Side-chain swaps in an antibody Fv against a DUF2288 protein

The starting design is an antibody Fv with no reliably predicted placement on its target, a DUF2288 domain-containing protein from Pseudomonadota. All structures and binding changes described here are computed, not measured.

Target sequence: MSEAQSPSPLYLKLLAETAQIGWSELERFFARGVLLKVARDLDLVSVAESVASDDTKQVAKWLAAGLLERVQAETATDFAARDPELWAVVVSPWVCVQERSGAPS

Starting design: VH: EVQLQQSGAEVVRSGASVKLSCTASGFTLSSSTIHWVKQRPEKGLEWIGWILPGGLSRYVPKFQGKATMTADTSSNTAYLQLSSLTSEDTAVYYCNANVFEDIEPFEYWGQGTLVTVSA VL: DIVMTQSQKFMSTSVGDRVSITCKASQNIDSYLAWYQQKPGQSPKLMIYSASNRATGVPDRFTGSGSGTDFTLTISNMQSEDLADYFCQQDYQLPFTFGAGTKLELK

Predicted starting complex, target first:
């Protein structure tokens, strides 16, 4: 049996802590300036793992590409108005959030 | 370089209203959330609410109806209006900013404005 | 509302001492706890955020510890400029609430 790449213990911990959440529960973190938006194409838990393990090279690449960004006024207003399906995981002091389009797409 | 300059002390009559200002320098107000905090010596510090200029705001429930937060991005100034003043409103009021470029929450505080409510 | 309790209102101390100030939350707040220093006539100054992260410019003699409900601010080798009020504050849920404060005084 060939060895498959298995998730790290940190990945599994963050996966278990990832939860669906409404904007009203995230708003307090936006108010603190610690809410990070993760692009739909990225694996939320992988991004959280990189943030948690201080992988500055990978984090910098995502920031430069606009795939990871601190939630700004326009995004916060949009989330408040639409209340979309959001998933979040805490990497203190940061909260990583990703909008998902829903299950069967 | 980041500073929040608050308006001067106020002595106002019971039942009146007062409007306090908080002017930002070293950053753009629209790139931050502005928080207001009330301090009384025997009651300590109380969070009033926060505002994102031009967008969202939230009030702590006990301050709804008492406090109104606004902002003018052209003058880079946030405002706190207190209405129907009573002796319970005598306090120092601080503005505080979370600038989106910084990772430290609640780092920047104004110097505070003393409001004294007289009979 | 989450109640933040600082059981000691005053603490007498001397220069060079190790001082520990405690703060207890009425429910689990994870690590969403800040410590502020306030001197007479001044606004609060952020010392510690997220329970244990030192704010910019804060001397390394200030250490924050704890999670959940029990938190401690420790000042090693206390200096005269450290005499002040110290407040804890939770920023886990609205309304954000503060402890009543602990004033450090010279013995």
């Amino acid at each position: 049996m060939s060895e498959a790449q298995s998730p790290s213990p940190l990945y599994l911990k963050l996966l278990a802590e990832t939860a669906q959440i409404g904007w009203s529960e995230l708003e307090r973190f936006f108010a603190r300036g610690v809410l990070l938006k993760v692009a739909r194409d990225l694996d939320l838990v992988s991004v959280a793992e990189s943030v948690a393990s201080d992988d500055t090279k990978q984090v910098a690449k995502w920031l430069a590409a606009g795939l990871l960004e601190r939630v700004q006024a326009e995004t916060a207003t949009d989330f408040a108005a639409r209340d979309p399906e959001l998933w979040a995981v805490v990497v203190s002091p940061w909260v990583c959030v990703q909008e998902r389009s829903g299950a069967p797409s | 370089e980041v500073q929040l300059q608050q308006s001067g002390a106020e002595v106002v009559r019971s039942g009146a209203s007062v409007k306090l200002s908080c002017t930002a320098s070293g950053f753009t107000l629209s790139s931050s959330t502005i928080h207001w905090v009330k301090q009384r010596p025997e009651k300590g510090l109380e969070w009033i609410g926060w505002i994102l200029p031009g967008g969202l705001s939230r009030y702590v429930p006990k301050f709804q109806g008492k406090a109104t937060m606004t902002a003018d991005t052209s003058s880079n100034t946030a405002y706190l209006q207190l209405s129907s003043l009573t002796s319970e409103d005598t306090a120092v009021y601080y503005c505080n900013a979370n600038v989106f470029e910084d990772i430290e929450p609640f780092e920047y505080w104004g110097q505070g404005t003393l409001v004294t409510v007289s009979a | 509302d989450i109640v933040m309790t600082q059981s000691q209102k005053f603490m007498s101390t001397s220069v060079g001492d190790r001082v520990s100030i405690t703060c207890k939350a009425s429910q689990n707040i994870d690590s969403y706890l800040a410590w502020y220093q306030q001197k007479p006539g001044q606004s609060p100054k952020l010392m510690i955020y997220s329970a244990s992260n030192r704010a910019t410019g804060v001397p390394d003699r200030f250490t924050g510890s704890g999670s959940g409900t029990d938190f401690t601010l420790t000042i090693s080798n206390m200096q005269s400029e450290d005499l002040a009020d110290y407040f804890c504050q939770q920023d886990y849920q609205l309304p954000f609430t503060f402890g009543a404060g602990t004033k450090l005084e010279l013995k």

Numbering runs sequentially along each chain, without an antibody numbering scheme. All swaps are in the antibody.

In round 1, heavy-chain I103→F + light-chain Y92→H improves predicted binding and becomes the running best. The Fv now settles into a defined position. The CDR-H3 phenylalanine lies against target L36, V59, L63 and W94, a hydrophobic patch suited to an aromatic ring, while the CDR-L3 histidine forms a backbone hydrogen bond to target R28. Either swap could account for the gain.

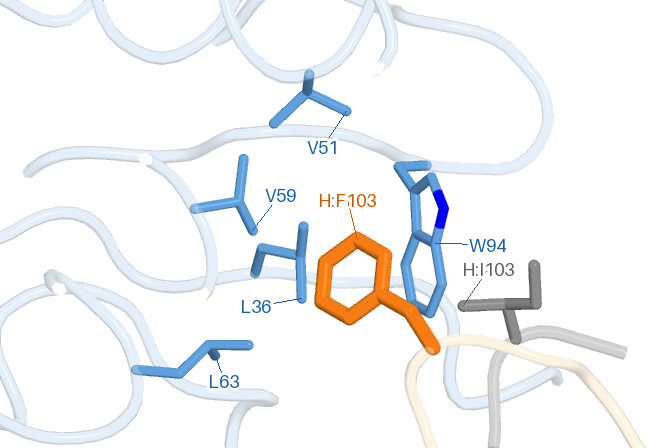
Heavy-chain I103→F near target L36, V59, L63 and W94, with the earlier binder overlaid on the new pose, the old side chain gray, the new orange and target residues blue. Only one of the repeated predictions is pictured each time, with dashes for its possible hydrogen bonds; some don't hold up in repeat predictions, and the text doesn't count them.

Light-chain Y32→V + Q89→L ranks far lower in round 2 and is dropped. The CDR-L1 tyrosine rests on target F29 and the CDR-L3 glutamine hydrogen-bonds to target R32. Their aliphatic replacements offer neither a ring nor a polar group, which may explain why the placement becomes uncertain.

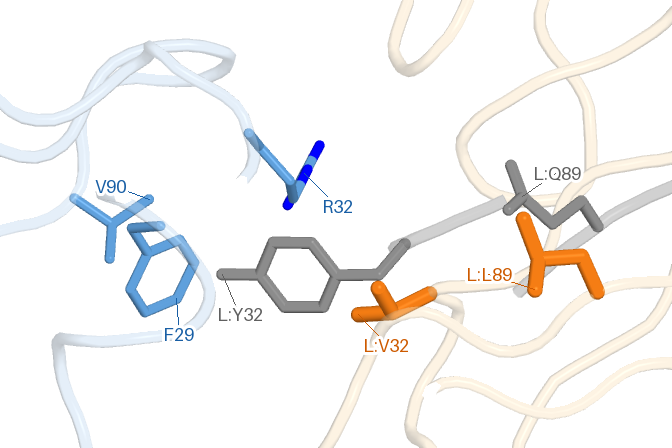
Light-chain Y32→V + Q89→L beside target F29, R32 and V90.

Round 3, heavy-chain L56→I + R58→N, leaves predicted binding essentially unchanged, so the running best stands. In CDR-H2, isoleucine trades contact with target A76 and A80 for F30, and asparagine gives up a salt bridge to target E27. That bridge appears dispensable, unless the swaps offset each other.

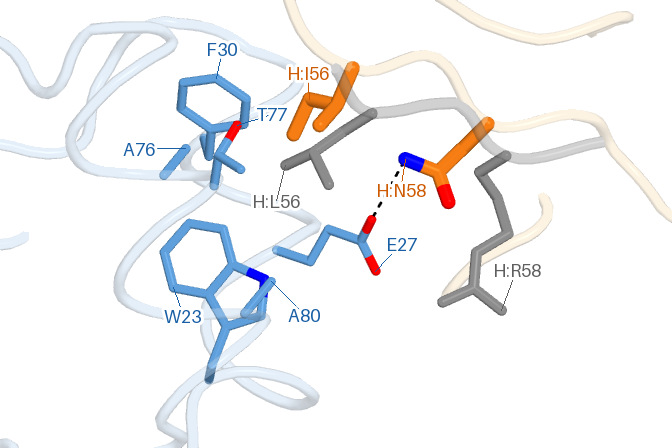
Heavy-chain L56→I + R58→N with target E27, F30, A76, T77 and A80.

Heavy-chain F100→S + light-chain D91→Y sharply reduces predicted binding in round 4 and is discarded. It removes a CDR-H3 ring lying against target G33, R70 and W94, along with a CDR-L3 salt bridge to target R32. No dependable pose remains, and either loss could be responsible.

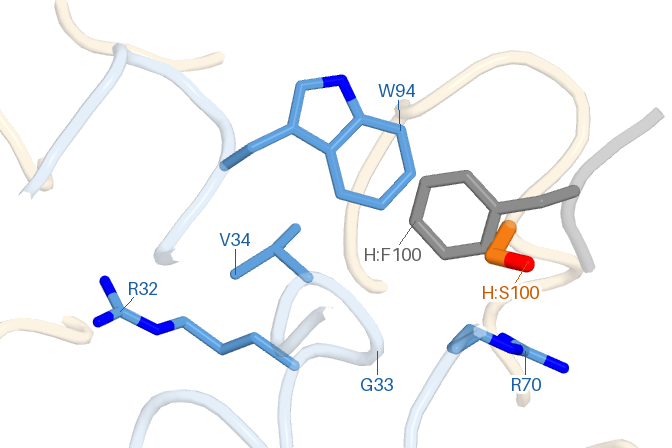
Heavy-chain F100→S among target G33, R70 and W94.

In round 5, heavy-chain N98→I + light-chain D91→K also ranks far lower and is dropped. The pose is again unresolved. The CDR-H3 asparagine only grazes target A31 and R32, so the likelier cause is the lysine, which puts a positive charge where aspartate pairs with target R32.

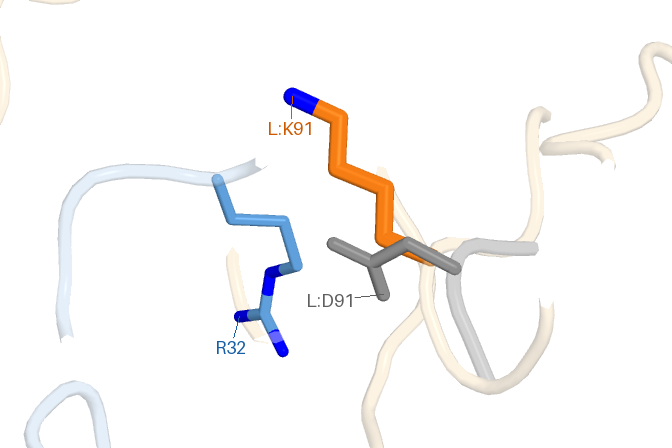
Light-chain D91→K beside target R32.

Heavy-chain S31→E + T33→W ranks about level in round 6 and is not kept. In CDR-H1, glutamate retains the backbone hydrogen bond to target R70. Tryptophan bonds to the backbone of target F30 instead of A31 and reaches G33. Neighboring antibody residues gain some contacts and lose others, suggesting that the bulk merely redistributes packing.

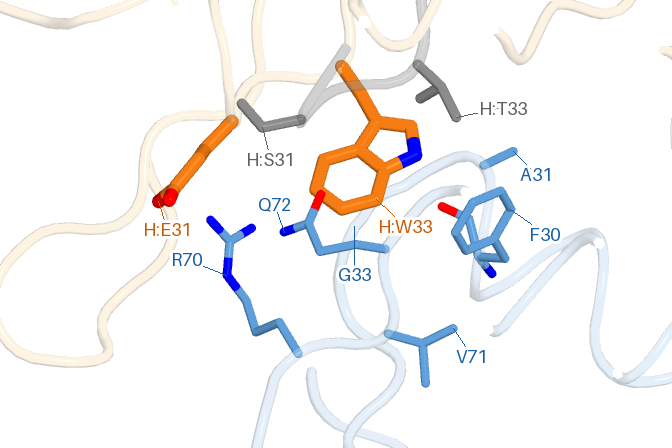
Heavy-chain S31→E + T33→W near target F30, A31, G33 and R70.

Predicted binding falls steeply in round 7 with light-chain Y32→F + D91→N, and the running best stays. Although both swaps are conservative, the Fv loses its defined placement. Phenylalanine keeps a ring that could meet target F29, whereas asparagine cannot form the salt bridge to target R32, making the lost charge the stronger suspect.

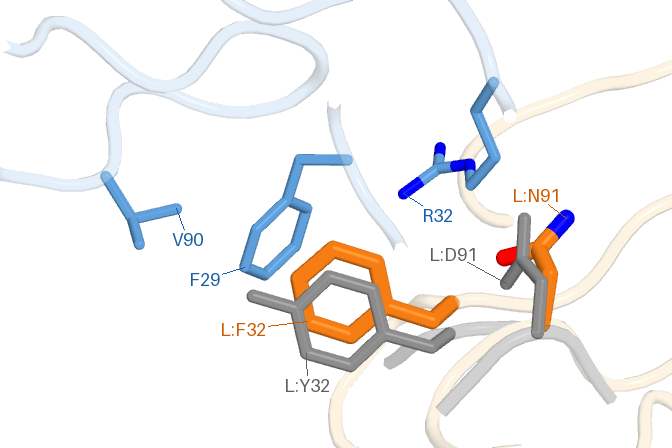
Light-chain Y32→F + D91→N with target F29, R32 and V90.

Round 8, heavy-chain T33→V + L52→A, ranks far higher and is carried forward. Valine still touches target F30 and A31 but lacks threonine's hydrogen bond to the A31 backbone. The CDR-H2 alanine meets target F30 and A73, as leucine does. The contacts do not explain so large a gain, though compact nonpolar groups may fit this surface more easily.

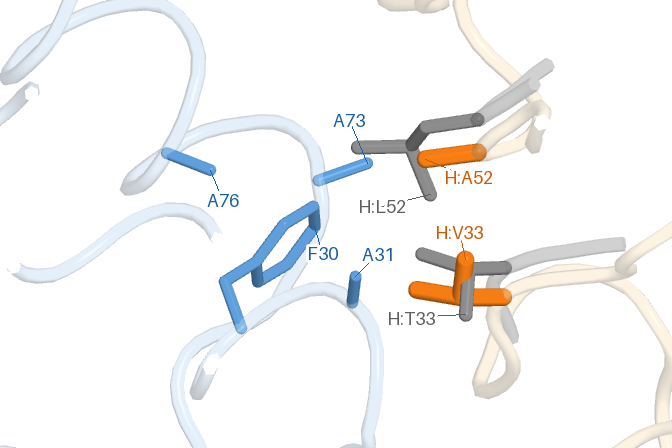
Heavy-chain T33→V + L52→A beside target F30, A31 and A73.

Heavy-chain F100→H + light-chain D91→Q reduces predicted binding in round 9 and is set aside. Histidine adds hydrogen bonds to the backbone of target R32 and G33 but loses V34, while glutamine replaces the salt bridge to target R32 with a hydrogen bond. The new polar contacts apparently fail to repay the lost charge or hydrophobicity.

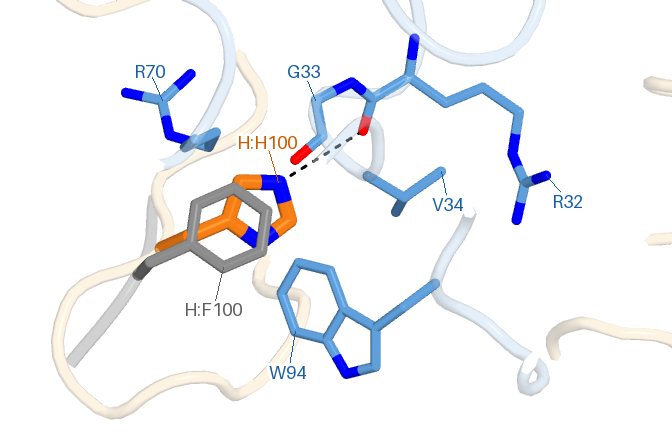
Heavy-chain F100→H among target R32, G33, V34, R70 and W94.

With heavy-chain S31→D + light-chain L94→F, round 10 ranks higher and supplies the new running best. Aspartate keeps the backbone hydrogen bond to target R70 and may complement its charge. In CDR-L3, phenylalanine lies against target R28, where leucine touches E27, and heavy-chain R58 gains packing against that glutamate. The two contributions cannot be separated.

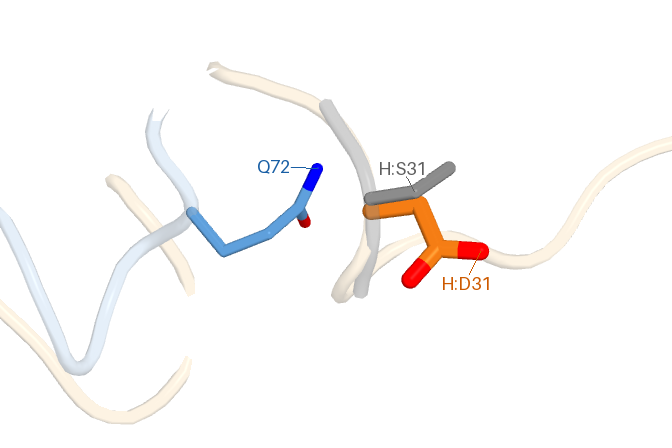
Heavy-chain S31→D near target Q72.

Predicted binding improves in round 11 with heavy-chain G54→N + F100→M, and both are kept. Where the CDR-H2 glycine has no lasting contact, asparagine hydrogen-bonds to target T77 and the A73 backbone. Methionine loses target G33 but stays against R70 and W94. Heavy-chain P53 and P105 gain packing as L56 loses some. The new bonds, the flexible methionine or both may help.

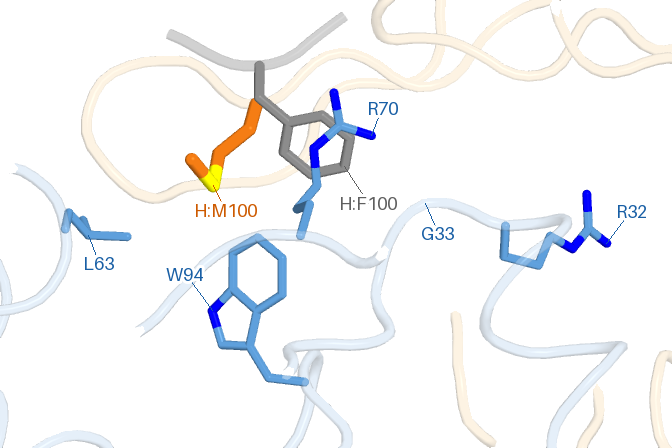
Heavy-chain F100→M with target G33, R70 and W94.

Round 12, heavy-chain S32→A + light-chain Q93→S, makes no appreciable difference to predicted binding and is not adopted. The CDR-H1 position only brushes target R70 with either side chain, and the CDR-L3 position has no persistent target contact, consistent with both being peripheral.

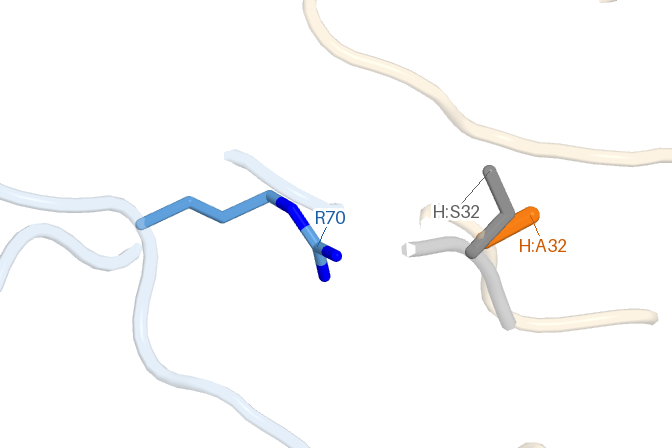
Heavy-chain S32→A beside target R70.

Heavy-chain S32→A + V99→M ranks far lower in round 13 and is rejected. The alanine was just tolerated, which points to the CDR-H3 methionine. It replaces a valine with no stable target contact and scarcely reaches target R70, yet heavy-chain F103 loses target L36 and V51. The longer side chain may disturb the loop's shape.

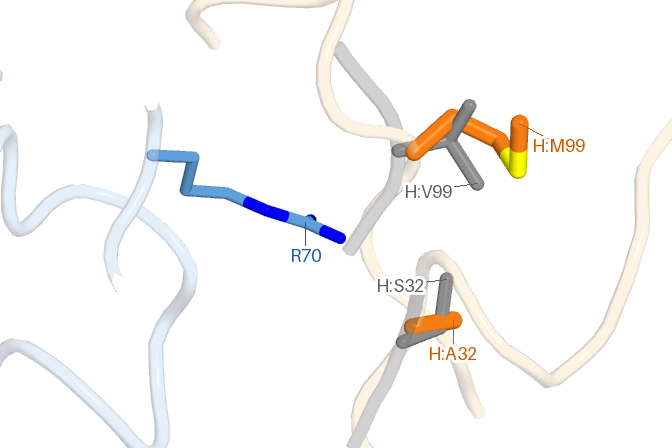
Heavy-chain S32→A + V99→M near target R70.

In round 14, heavy-chain V99→M + E107→D greatly reduces predicted binding and is also dropped. Methionine now touches target G33, but heavy-chain F103 again loses target L36, and heavy-chain P105 leaves target V34 and W94. The shorter CDR-H3 aspartate forfeits glutamate's salt bridge to target R32, suggesting that reach matters as well as charge.

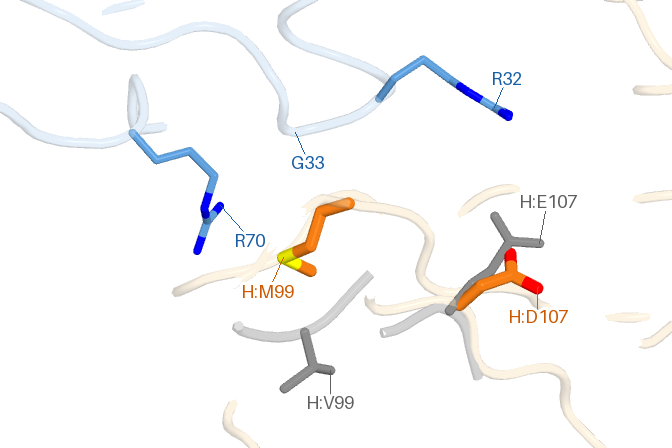
Heavy-chain V99→M + E107→D with target R32, G33 and R70, the earlier binder overlaid on the new pose.

Heavy-chain N54→S + F103→W ranks lower in round 15, leaving the running best in place. Serine keeps the hydrogen bond to target T77 but not that to the A73 backbone. Tryptophan reaches target L68 while losing V51 and W94. The missing bond or a poorer fit of the larger ring could explain the decline.

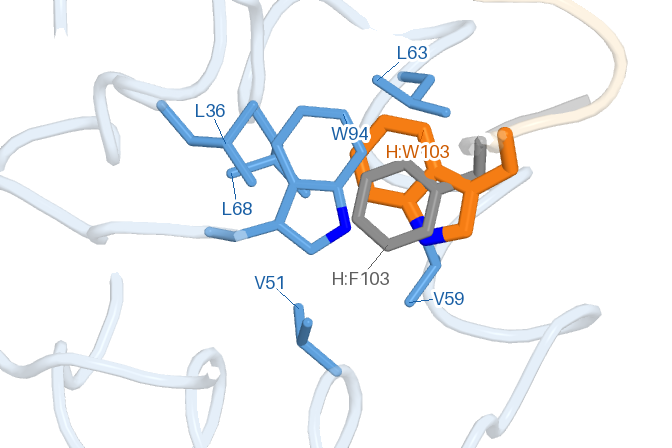
Heavy-chain F103→W among target L36, V51, V59, L63, L68 and W94.

Round 16, heavy-chain F103→E + light-chain F96→E, strongly reduces predicted binding and is discarded. The heavy-chain glutamate only skims the hydrophobic patch, a poor environment for a charge. The CDR-L3 glutamate exchanges packing against target R28 for a salt bridge to R32, which loses its hydrogen bond with light-chain Q89. The extra bridge seemingly cannot cover these losses.

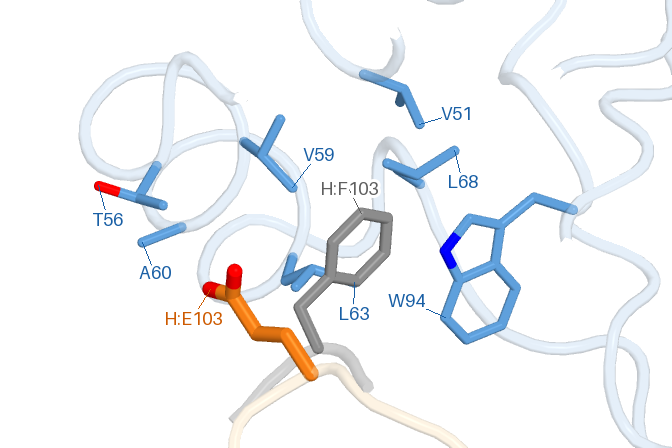
Heavy-chain F103→E near target T56, A60, L63 and W94.

Heavy-chain S32→E + light-chain D91→Y ranks far lower in round 17 and is not retained. Glutamate gains a salt bridge to target R70, but tyrosine merely rests against target R32, which loses both the aspartate's bridge and its bond to light-chain Q89. Disruption around this arginine is again the probable cause.

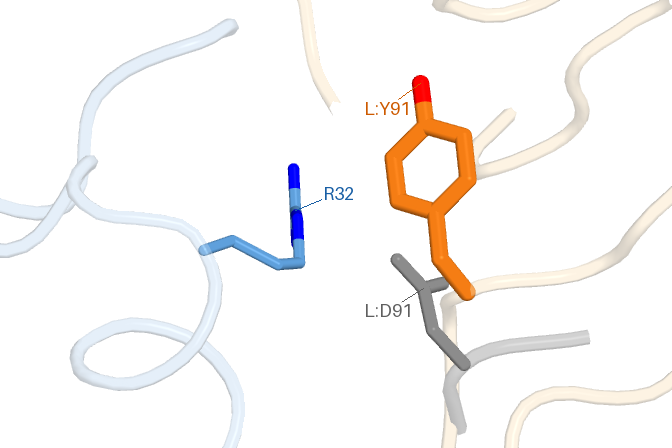
Light-chain D91→Y beside target R32.

The best design overall is that of round 11, which ranks far higher than the start and has a confidently predicted interface. It carries heavy-chain S31→D + T33→V + L52→A + G54→N + F100→M + I103→F and light-chain Y92→H + L94→F.

Final design: VH: EVQLQQSGAEVVRSGASVKLSCTASGFTLSDSVIHWVKQRPEKGLEWIGWIAPNGLSRYVPKFQGKATMTADTSSNTAYLQLSSLTSEDTAVYYCNANVMEDFEPFEYWGQGTLVTVSA VL: DIVMTQSQKFMSTSVGDRVSITCKASQNIDSYLAWYQQKPGQSPKLMIYSASNRATGVPDRFTGSGSGTDFTLTISNMQSEDLADYFCQQDHQFPFTFGAGTKLELK

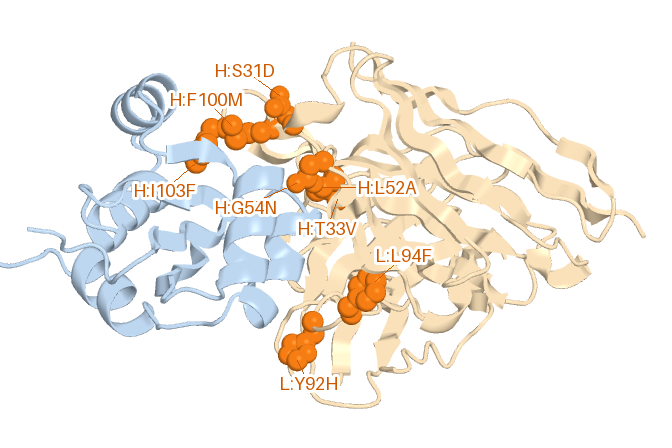
The whole final complex, with the target pale blue, the binder pale orange and side chains that differ from the start as orange spheres.

The predictions favor an acidic and polar cluster around target R32, with salt bridges from light-chain D91 and heavy-chain E107 and a hydrogen bond from light-chain Q89. They also favor phenylalanine at heavy-chain 103 on the patch formed by target L36, V51, V59, L63 and W94, flanked by the nonpolar heavy-chain M100 and P105. Compact nonpolar residues at heavy-chain 33 and 52 suit the surface around target F30, asparagine at heavy-chain 54 bonds to target A73 and T77, and rings at light-chain 32 and 96 cover target F29 and R28.

The changes to avoid are replacing light-chain D91, putting a charge at heavy-chain 103 and lengthening heavy-chain V99 to methionine. Each was tried only alongside another swap, so these preferences are inferences, but every design containing one has reduced predicted binding, even where new hydrogen bonds or salt bridges form.